# Side-chain swaps in an antibody Fv directed at Sphingomonas barstar

The binder, an antibody Fv, covered a patch of helices and loops on Sphingomonas barstar, an inhibitor of the ribonuclease barnase. The patch comprised an acidic helix, the tryptophan-bearing loop leading into it, and parts of neighbouring helices.

Target sequence: MPVTAITLDAADWQDFRDIYAALLTALGAPDWHGPNLDAVYDALVAGHYRVALPFVVTVRGAEKVSAAIQTYLARLVTVFDDARAQYGVDARLVIA

Starting design: VH: EVQLVESGGGLVQPGGSLRLSCAASGFTIDNRNMHWVRQAPGKGLEWVASIATDNGLTYYADSVKGRFTISADTSKNTAYLQMNSLRAEDTAVYYCARFLSTDDGYWGQGTLVTVSS VL: DIQMTQSPSSLSASVGDRVTITCRASQRVSDNSVLAWYQQKPGKAPKLLIYSTRLLQSGVPSRFSGSRSGTDFTLTISSLQPEDFATYYCQQKRSDSRATFGQGTKVEIK

Co-folded model of the target and the binder:
Amino acid sequence: MPVTAITLDAADWQDFRDIYAALLTALGAPDWHGPNLDAVYDALVAGHYRVALPFVVTVRGAEKVSAAIQTYLARLVTVFDDARAQYGVDARLVIA
Amino acid sequence: EVQLVESGGGLVQPGGSLRLSCAASGFTIDNRNMHWVRQAPGKGLEWVASIATDNGLTYYADSVKGRFTISADTSKNTAYLQMNSLRAEDTAVYYCARFLSTDDGYWGQGTLVTVSS
Amino acid sequence: DIQMTQSPSSLSASVGDRVTITCRASQRVSDNSVLAWYQQKPGKAPKLLIYSTRLLQSGVPSRFSGSRSGTDFTLTISSLQPEDFATYYCQQKRSDSRATFGQGTKVEIK
């Protein structure tokens, strides 16, 4: 299966809601998807995103956002890693 | 082993307040959504409130909006439900829960809140 | 919000019977992933049986199954056992925090 590559530009993100506005649109998330880490984990494991596995999301420009957003992005990376480690979900989020 | 343990229920007069606690063990709540569900005597399950602990967003049933506040203290691995302006119709067993799309969801044993003169 | 209507509200059955409980959503649910079934016995917390419409929770006997046709979701117990007399609830899970439960179905000994 070819890997779907998605790139997100973080430069204008001011809080966690901006992350989810970009990410959920890019992944084709259902309209009931909440803007939180538990919802991302759940959607990865249950297969809620319209983007087919395998995929990689690359976040660029993260050095330009606040430390709080950078910390939140690091937690989001671990959610993808945990879903892959625990359930074999071949999806990644990487910070470029 | 995952456990959720509720506490803080009891008898209170109408207009009074109570704070419920939900102590979690076997997982950390800091990236999980936590929920309160209640069940009045002889009635069905009613969702009350939810919190996304990673960002602090909260959600409430219309029946409790403005009166109840859900919160979490991730350092104590505990969620809370502060209940103010209590009414007789708030009488119920209150459960703390994680909801599922996967097989890792759990409910506590419940704590009884009775609102009566 | 989506309303979940369970039927029947109660039923009487014998050990060995096939039991079917239906939960109807008031509008189209987007996929199977948000629907769960719970069993509750008196004085106990609800216990998850089925998640994602048809997937068995760990430790749940294979006599339980879930299915969907359109807006109708069904829990089936293929051969009722004494420990299955309980009340059953469907739940629609929402990440936006609105959880909607059906009204419940009480399964009683005939």

Binder residues carry H: or L: for the heavy or light chain, target residues have no prefix, and numbering is sequential along each chain. Initially, the heavy chain met L37, D38 and D42 on the acidic helix and reached F16, Y72 and R75, while the light chain lay against loop residues W32 and H48. Each mutant was made from, and compared with, the best design so far, called the working design. All structures and outcomes were a model's predictions, not measurements.

## S to D at position L:33

Swapping S to D at position L:33, in CDR-L1, left the ranking about level. The serine had packed against H48 and hydrogen-bonded to it, whereas the aspartate only grazed W32, so that link to H48 seemed dispensable. The swap was not kept.

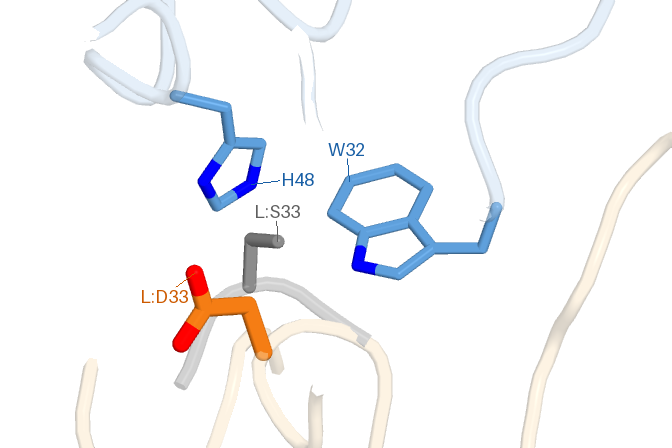
The S to D swap at L:33 near W32 and H48, with the old binder laid onto the new pose (old side chain gray, new orange, target residues blue). Dashes in these pictures mark polar contacts in a single prediction; the text follows the consensus of the predictions, so the two can differ.

## D to Q at position H:103

Predicted affinity hardly moved with D to Q at position H:103, in CDR-H3. The aspartate's hydrogen bond to Y87 disappeared, and glutamine found no lasting partner. New salt bridges, from H:D30 to R75 and H:R98 to D38, may have compensated. The working design stayed as it was.

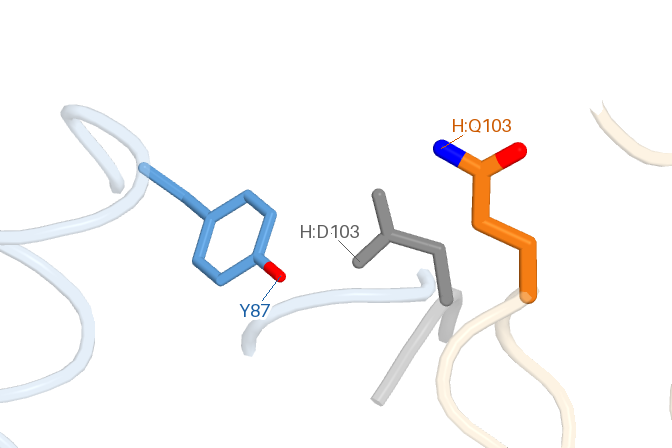
The D to Q swap at H:103, shown with Y87.

## V to Q at position L:34 and K to F at L:93

The mutant pairing V to Q at position L:34 (CDR-L1) with K to F at L:93 (CDR-L3) ranked better and became the working design. Glutamine rested against W32 as valine had, while phenylalanine gave up the lysine's salt bridge to D42 and made no persistent contact. The benefit may have been indirect, since H:N31 gained hydrogen bonds to R75 and the D38 backbone. Neither swap could be credited alone.

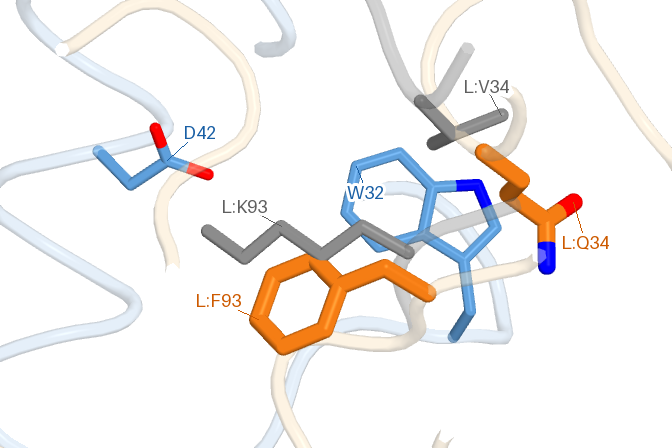
The V to Q swap at L:34 and K to F at L:93, with W32 and D42.

## R to A at position H:32, N to H at H:55 and S to H at H:101

Together, R to A at position H:32, N to H at H:55 and S to H at H:101, one in each heavy-chain CDR, were computed to be unfavorable and were dropped. The histidines preserved hydrogen bonds to the P35 backbone and D42, respectively, and added packing. Alanine, however, lost the arginine's salt bridge and nearly all its contact with D38, and H:L57 left F16. These losses plausibly outweighed the gains.

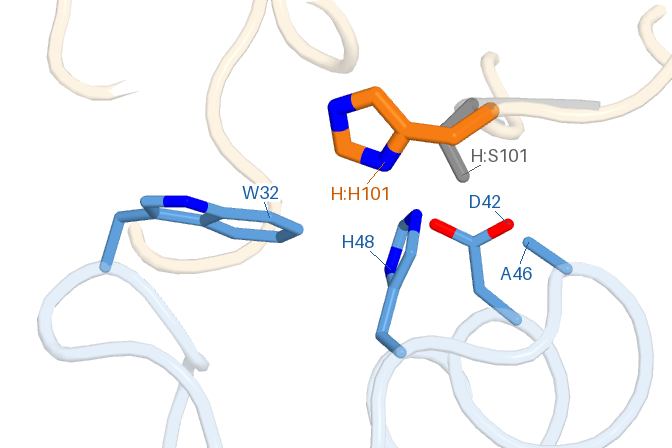
The S to H swap at H:101 among W32, D42, A46 and H48.

## N to D at position H:55

With N to D at position H:55, in CDR-H2, predicted affinity fell sharply. Packing against F16 survived, but the hydrogen bond to the P35 backbone did not. An asparagine amide can donate to a backbone carbonyl and a carboxylate cannot, which probably explained the fall. New salt bridges elsewhere, to R75 and D82, did not make up for it, and asparagine was retained.

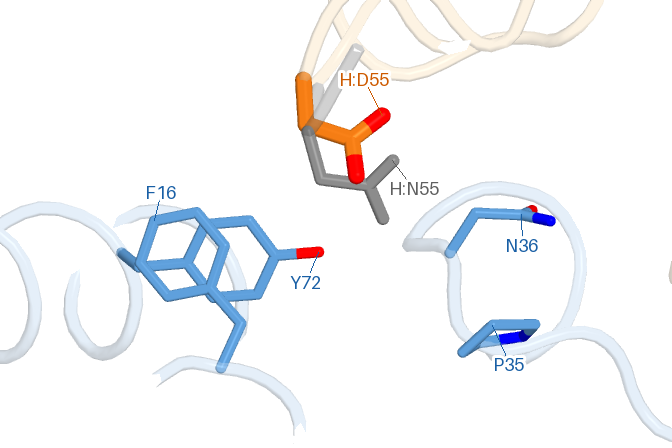
The N to D swap at H:55, with F16, P35, N36 and Y72.

## R to H at position H:32, N to Y at H:33 and L to F at H:57

A mutant carrying R to H at position H:32 and N to Y at H:33 (CDR-H1), plus L to F at H:57 (CDR-H2), ranked far worse and was discarded. Tyrosine kept the asparagine's hydrogen bonds, and phenylalanine traded F16 for P35. The likelier trouble lay at D38, which lost its salt bridges to both H:32 and H:R98 and acquired the like-charged H:D104 as a neighbour.

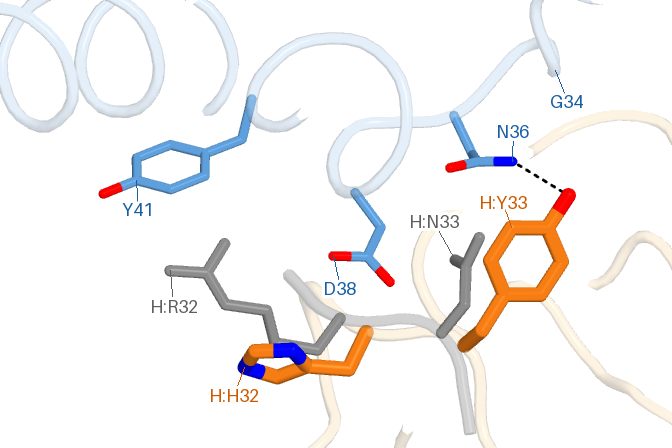
The N to Y swap at H:33 and R to H at H:32, with G34, N36, D38 and Y41.

## D to S at position L:31

Predicted affinity rose with D to S at position L:31, in CDR-L1, and the swap was carried forward. Both residues lay against W32, but L:F93 now packed there too. A small, neutral side chain may have let the light chain settle around the indole ring, while removing a negative charge near an acidic target.

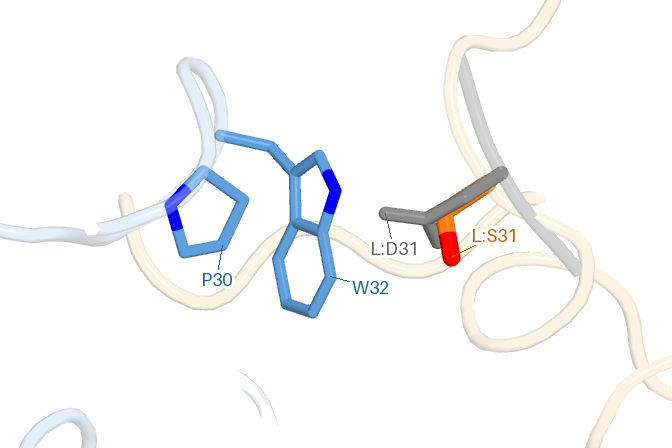
The D to S swap at L:31 beside P30 and W32.

## D to N at position L:96

The swap of D to N at position L:96, in CDR-L3, was inferior by the score and was not kept. Asparagine retained the main-chain bond with W32, added hydrogen bonds to the D31 and W32 backbones, and packed along W32, H33 and G34. Meanwhile D38 lost contacts with H:N31, H:R32 and H:R98, suggesting that a closer hold on the loop came at the helix's expense.

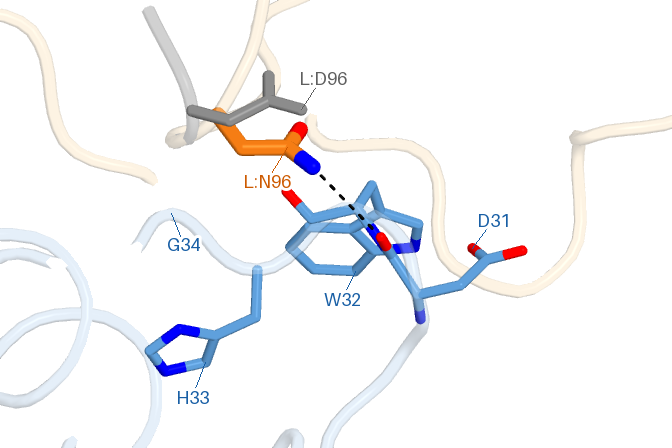
The D to N swap at L:96, with D31, W32, H33 and G34.

## D to V at position H:54 and L to N at H:100

Combining D to V at position H:54 (CDR-H2) with L to N at H:100 (CDR-H3) was computed to be roughly neutral. Valine still touched L37 and Y72 but could not reproduce the aspartate's hydrogen bonds to them, and H:100 stayed against D42. The H:R98 salt bridge to D38 also went, perhaps offset by new bonds from H:N55 to Y72 and H:D30 to R75. Neither swap was adopted.

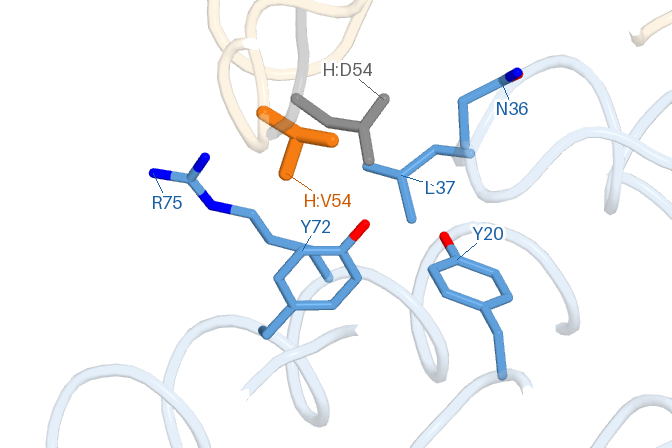
The D to V swap at H:54 among Y20, N36, L37, Y72 and R75.

## R to K at position H:32, N to L at H:33 and T to V at H:53

The mutant with R to K at position H:32, N to L at H:33 and T to V at H:53 was superior by the score and became the working design. Lysine kept a positive side chain against D38. Leucine preserved the main-chain bond to D38 but lost the packing there and the hydrogen bond to N36, while H:53, in CDR-H2, had no stable contact either way. These local changes did not explain the gain, although farther off H:S101 packed against H48 and L:S95 gained a backbone bond with G34.

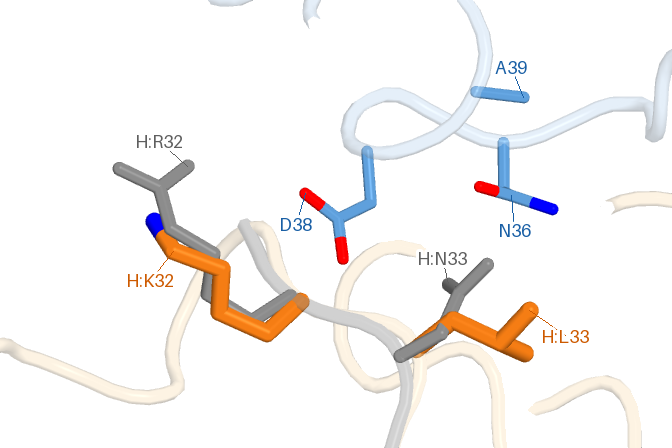
The N to L swap at H:33 and R to K at H:32, with N36, D38 and A39.

## K to T at position H:32, D to I at H:54 and F to Y at L:93

Jointly, K to T at position H:32, D to I at H:54 and F to Y at L:93 were expected to hurt binding greatly and were rejected. The replaced residues had touched much of the site, including D38, Y72 and W32, respectively. The mutant could not be placed reliably on the target, so its contacts offered no explanation.

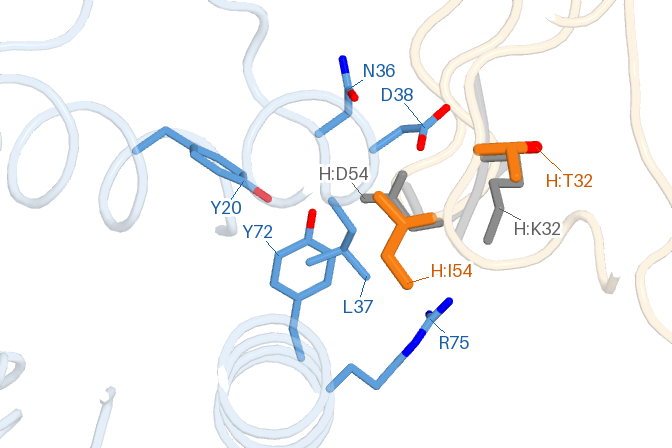
The D to I swap at H:54 and K to T at H:32, laid onto the earlier design's pose, with Y20, N36, L37, D38, Y72 and R75.

## Y to F at position H:59

Changing Y to F at position H:59, in CDR-H2, made no clear difference to predicted affinity. Tyrosine had only brushed P35 and phenylalanine made no consistent contact, so the hydroxyl apparently mattered little. The working design kept its tyrosine.

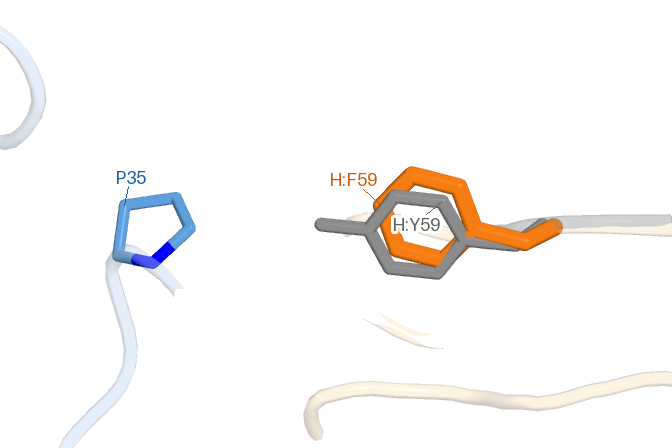
The Y to F swap at H:59 near P35.

## L to N at position H:33, R to P at L:94 and D to N at L:96

Predicted affinity fell when L to N at position H:33 accompanied R to P at L:94 and D to N at L:96, both in CDR-L3. H:N33 recovered its bond to N36. Proline, though, scarcely reached W32, L:N96 left W32 for G34, A39 and D42, and L:S95 lost its backbone pairing with W32. A rearranged CDR-L3 was a plausible cause, and the mutant was set aside.

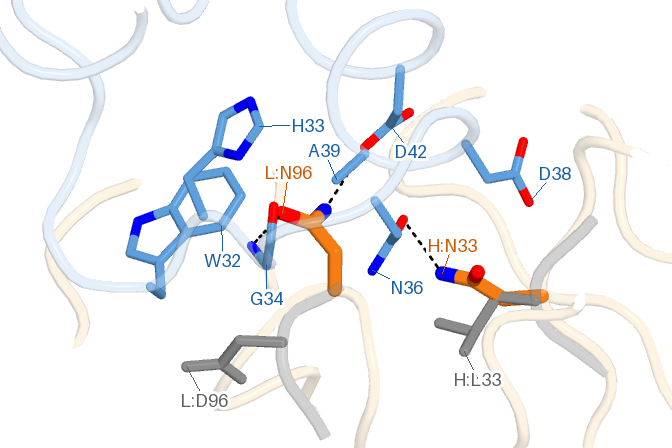
The D to N swap at L:96 and L to N at H:33, with W32, G34, N36, D38, A39 and D42, the old binder laid onto the new pose.

## L to V at position H:57 and R to K at L:94

The swaps L to V at position H:57 and R to K at L:94 together ranked worse and were not retained. Lysine still lay against W32, but the shorter valine reached only F16, where leucine had spanned F16 and R17. H:S101 also stopped packing against H48. Reduced packing may have been responsible, though neither swap was tested alone.

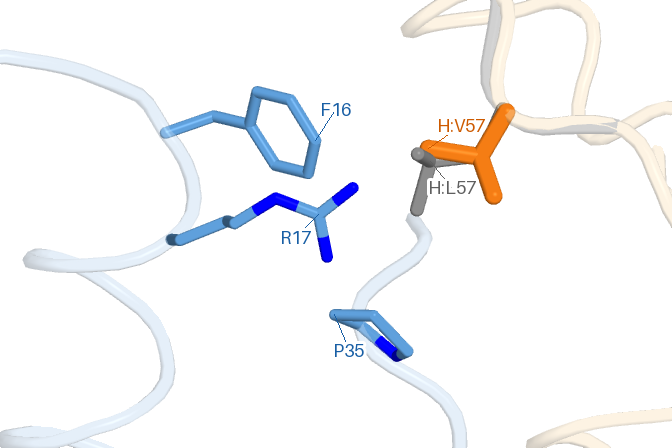
The L to V swap at H:57, with F16, R17 and P35.

## N to L at position H:55, R to N at L:94 and S to L at L:95

The combination of N to L at position H:55, R to N at L:94 and S to L at L:95 was computed to be highly unfavorable, and the working design stood. No trustworthy pose emerged, leaving the cause uncertain. Leucine side chains could not, however, have supplied the hydrogen bonds that H:N55 had made to the P35 backbone and L:S95 to the W32 and G34 backbones.

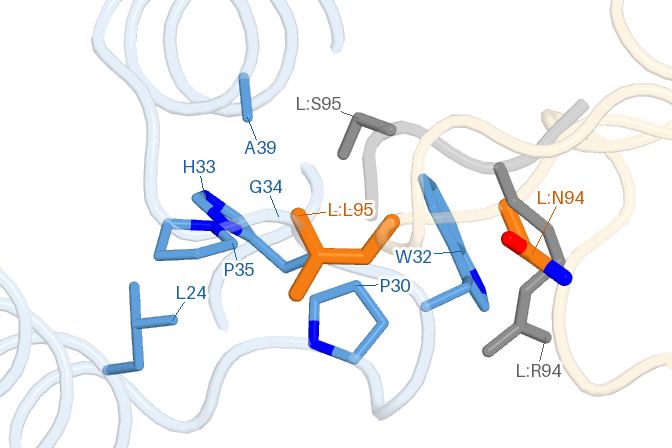
The S to L swap at L:95 and R to N at L:94, laid onto the earlier design's pose, with L24, P30, W32, H33, G34, P35 and A39.

## The final design

The best design overall carried H:K32, H:L33, H:V53, L:S31, L:Q34 and L:F93, and its predicted binding ranked far above that of the start.

Final sequence: VH: EVQLVESGGGLVQPGGSLRLSCAASGFTIDNKLMHWVRQAPGKGLEWVASIAVDNGLTYYADSVKGRFTISADTSKNTAYLQMNSLRAEDTAVYYCARFLSTDDGYWGQGTLVTVSS VL: DIQMTQSPSSLSASVGDRVTITCRASQRVSSNSQLAWYQQKPGKAPKLLIYSTRLLQSGVPSRFSGSRSGTDFTLTISSLQPEDFATYYCQQFRSDSRATFGQGTKVEIK

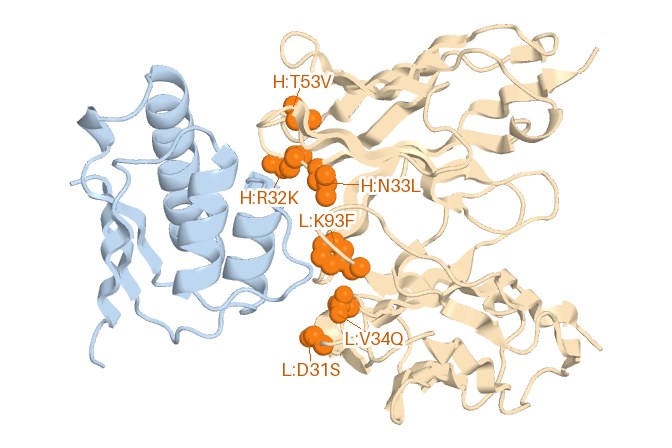
The whole final complex, with the target pale blue, the binder pale orange and side chains that differ from the start as orange spheres.

## What the predictions favored

On the acidic helix, the predictions favored positive side chains at H:32 and H:98 beside D38, main-chain bonds to it from H:31 and H:33, and a small hydroxyl at H:101 linking D42 and H48. At W32 they favored neutral L:S31 and the pair L:Q34 and L:F93, with CDR-L3 following the target backbone through L:S95 and L:D96. The clearest single preference was for a hydrogen-bond donor at H:55 facing P35. Leucine at H:57, covering F16 and R17, was supported only by combined swaps, while L:33, H:59 and H:103 tolerated the changes tried.

The predictions argued against aspartate at H:55, asparagine at L:96, and combinations that stripped positive charge from around D38 or loosened CDR-L3 from W32. Extra contacts at a swapped residue did not ensure a better rank when established ones were lost elsewhere.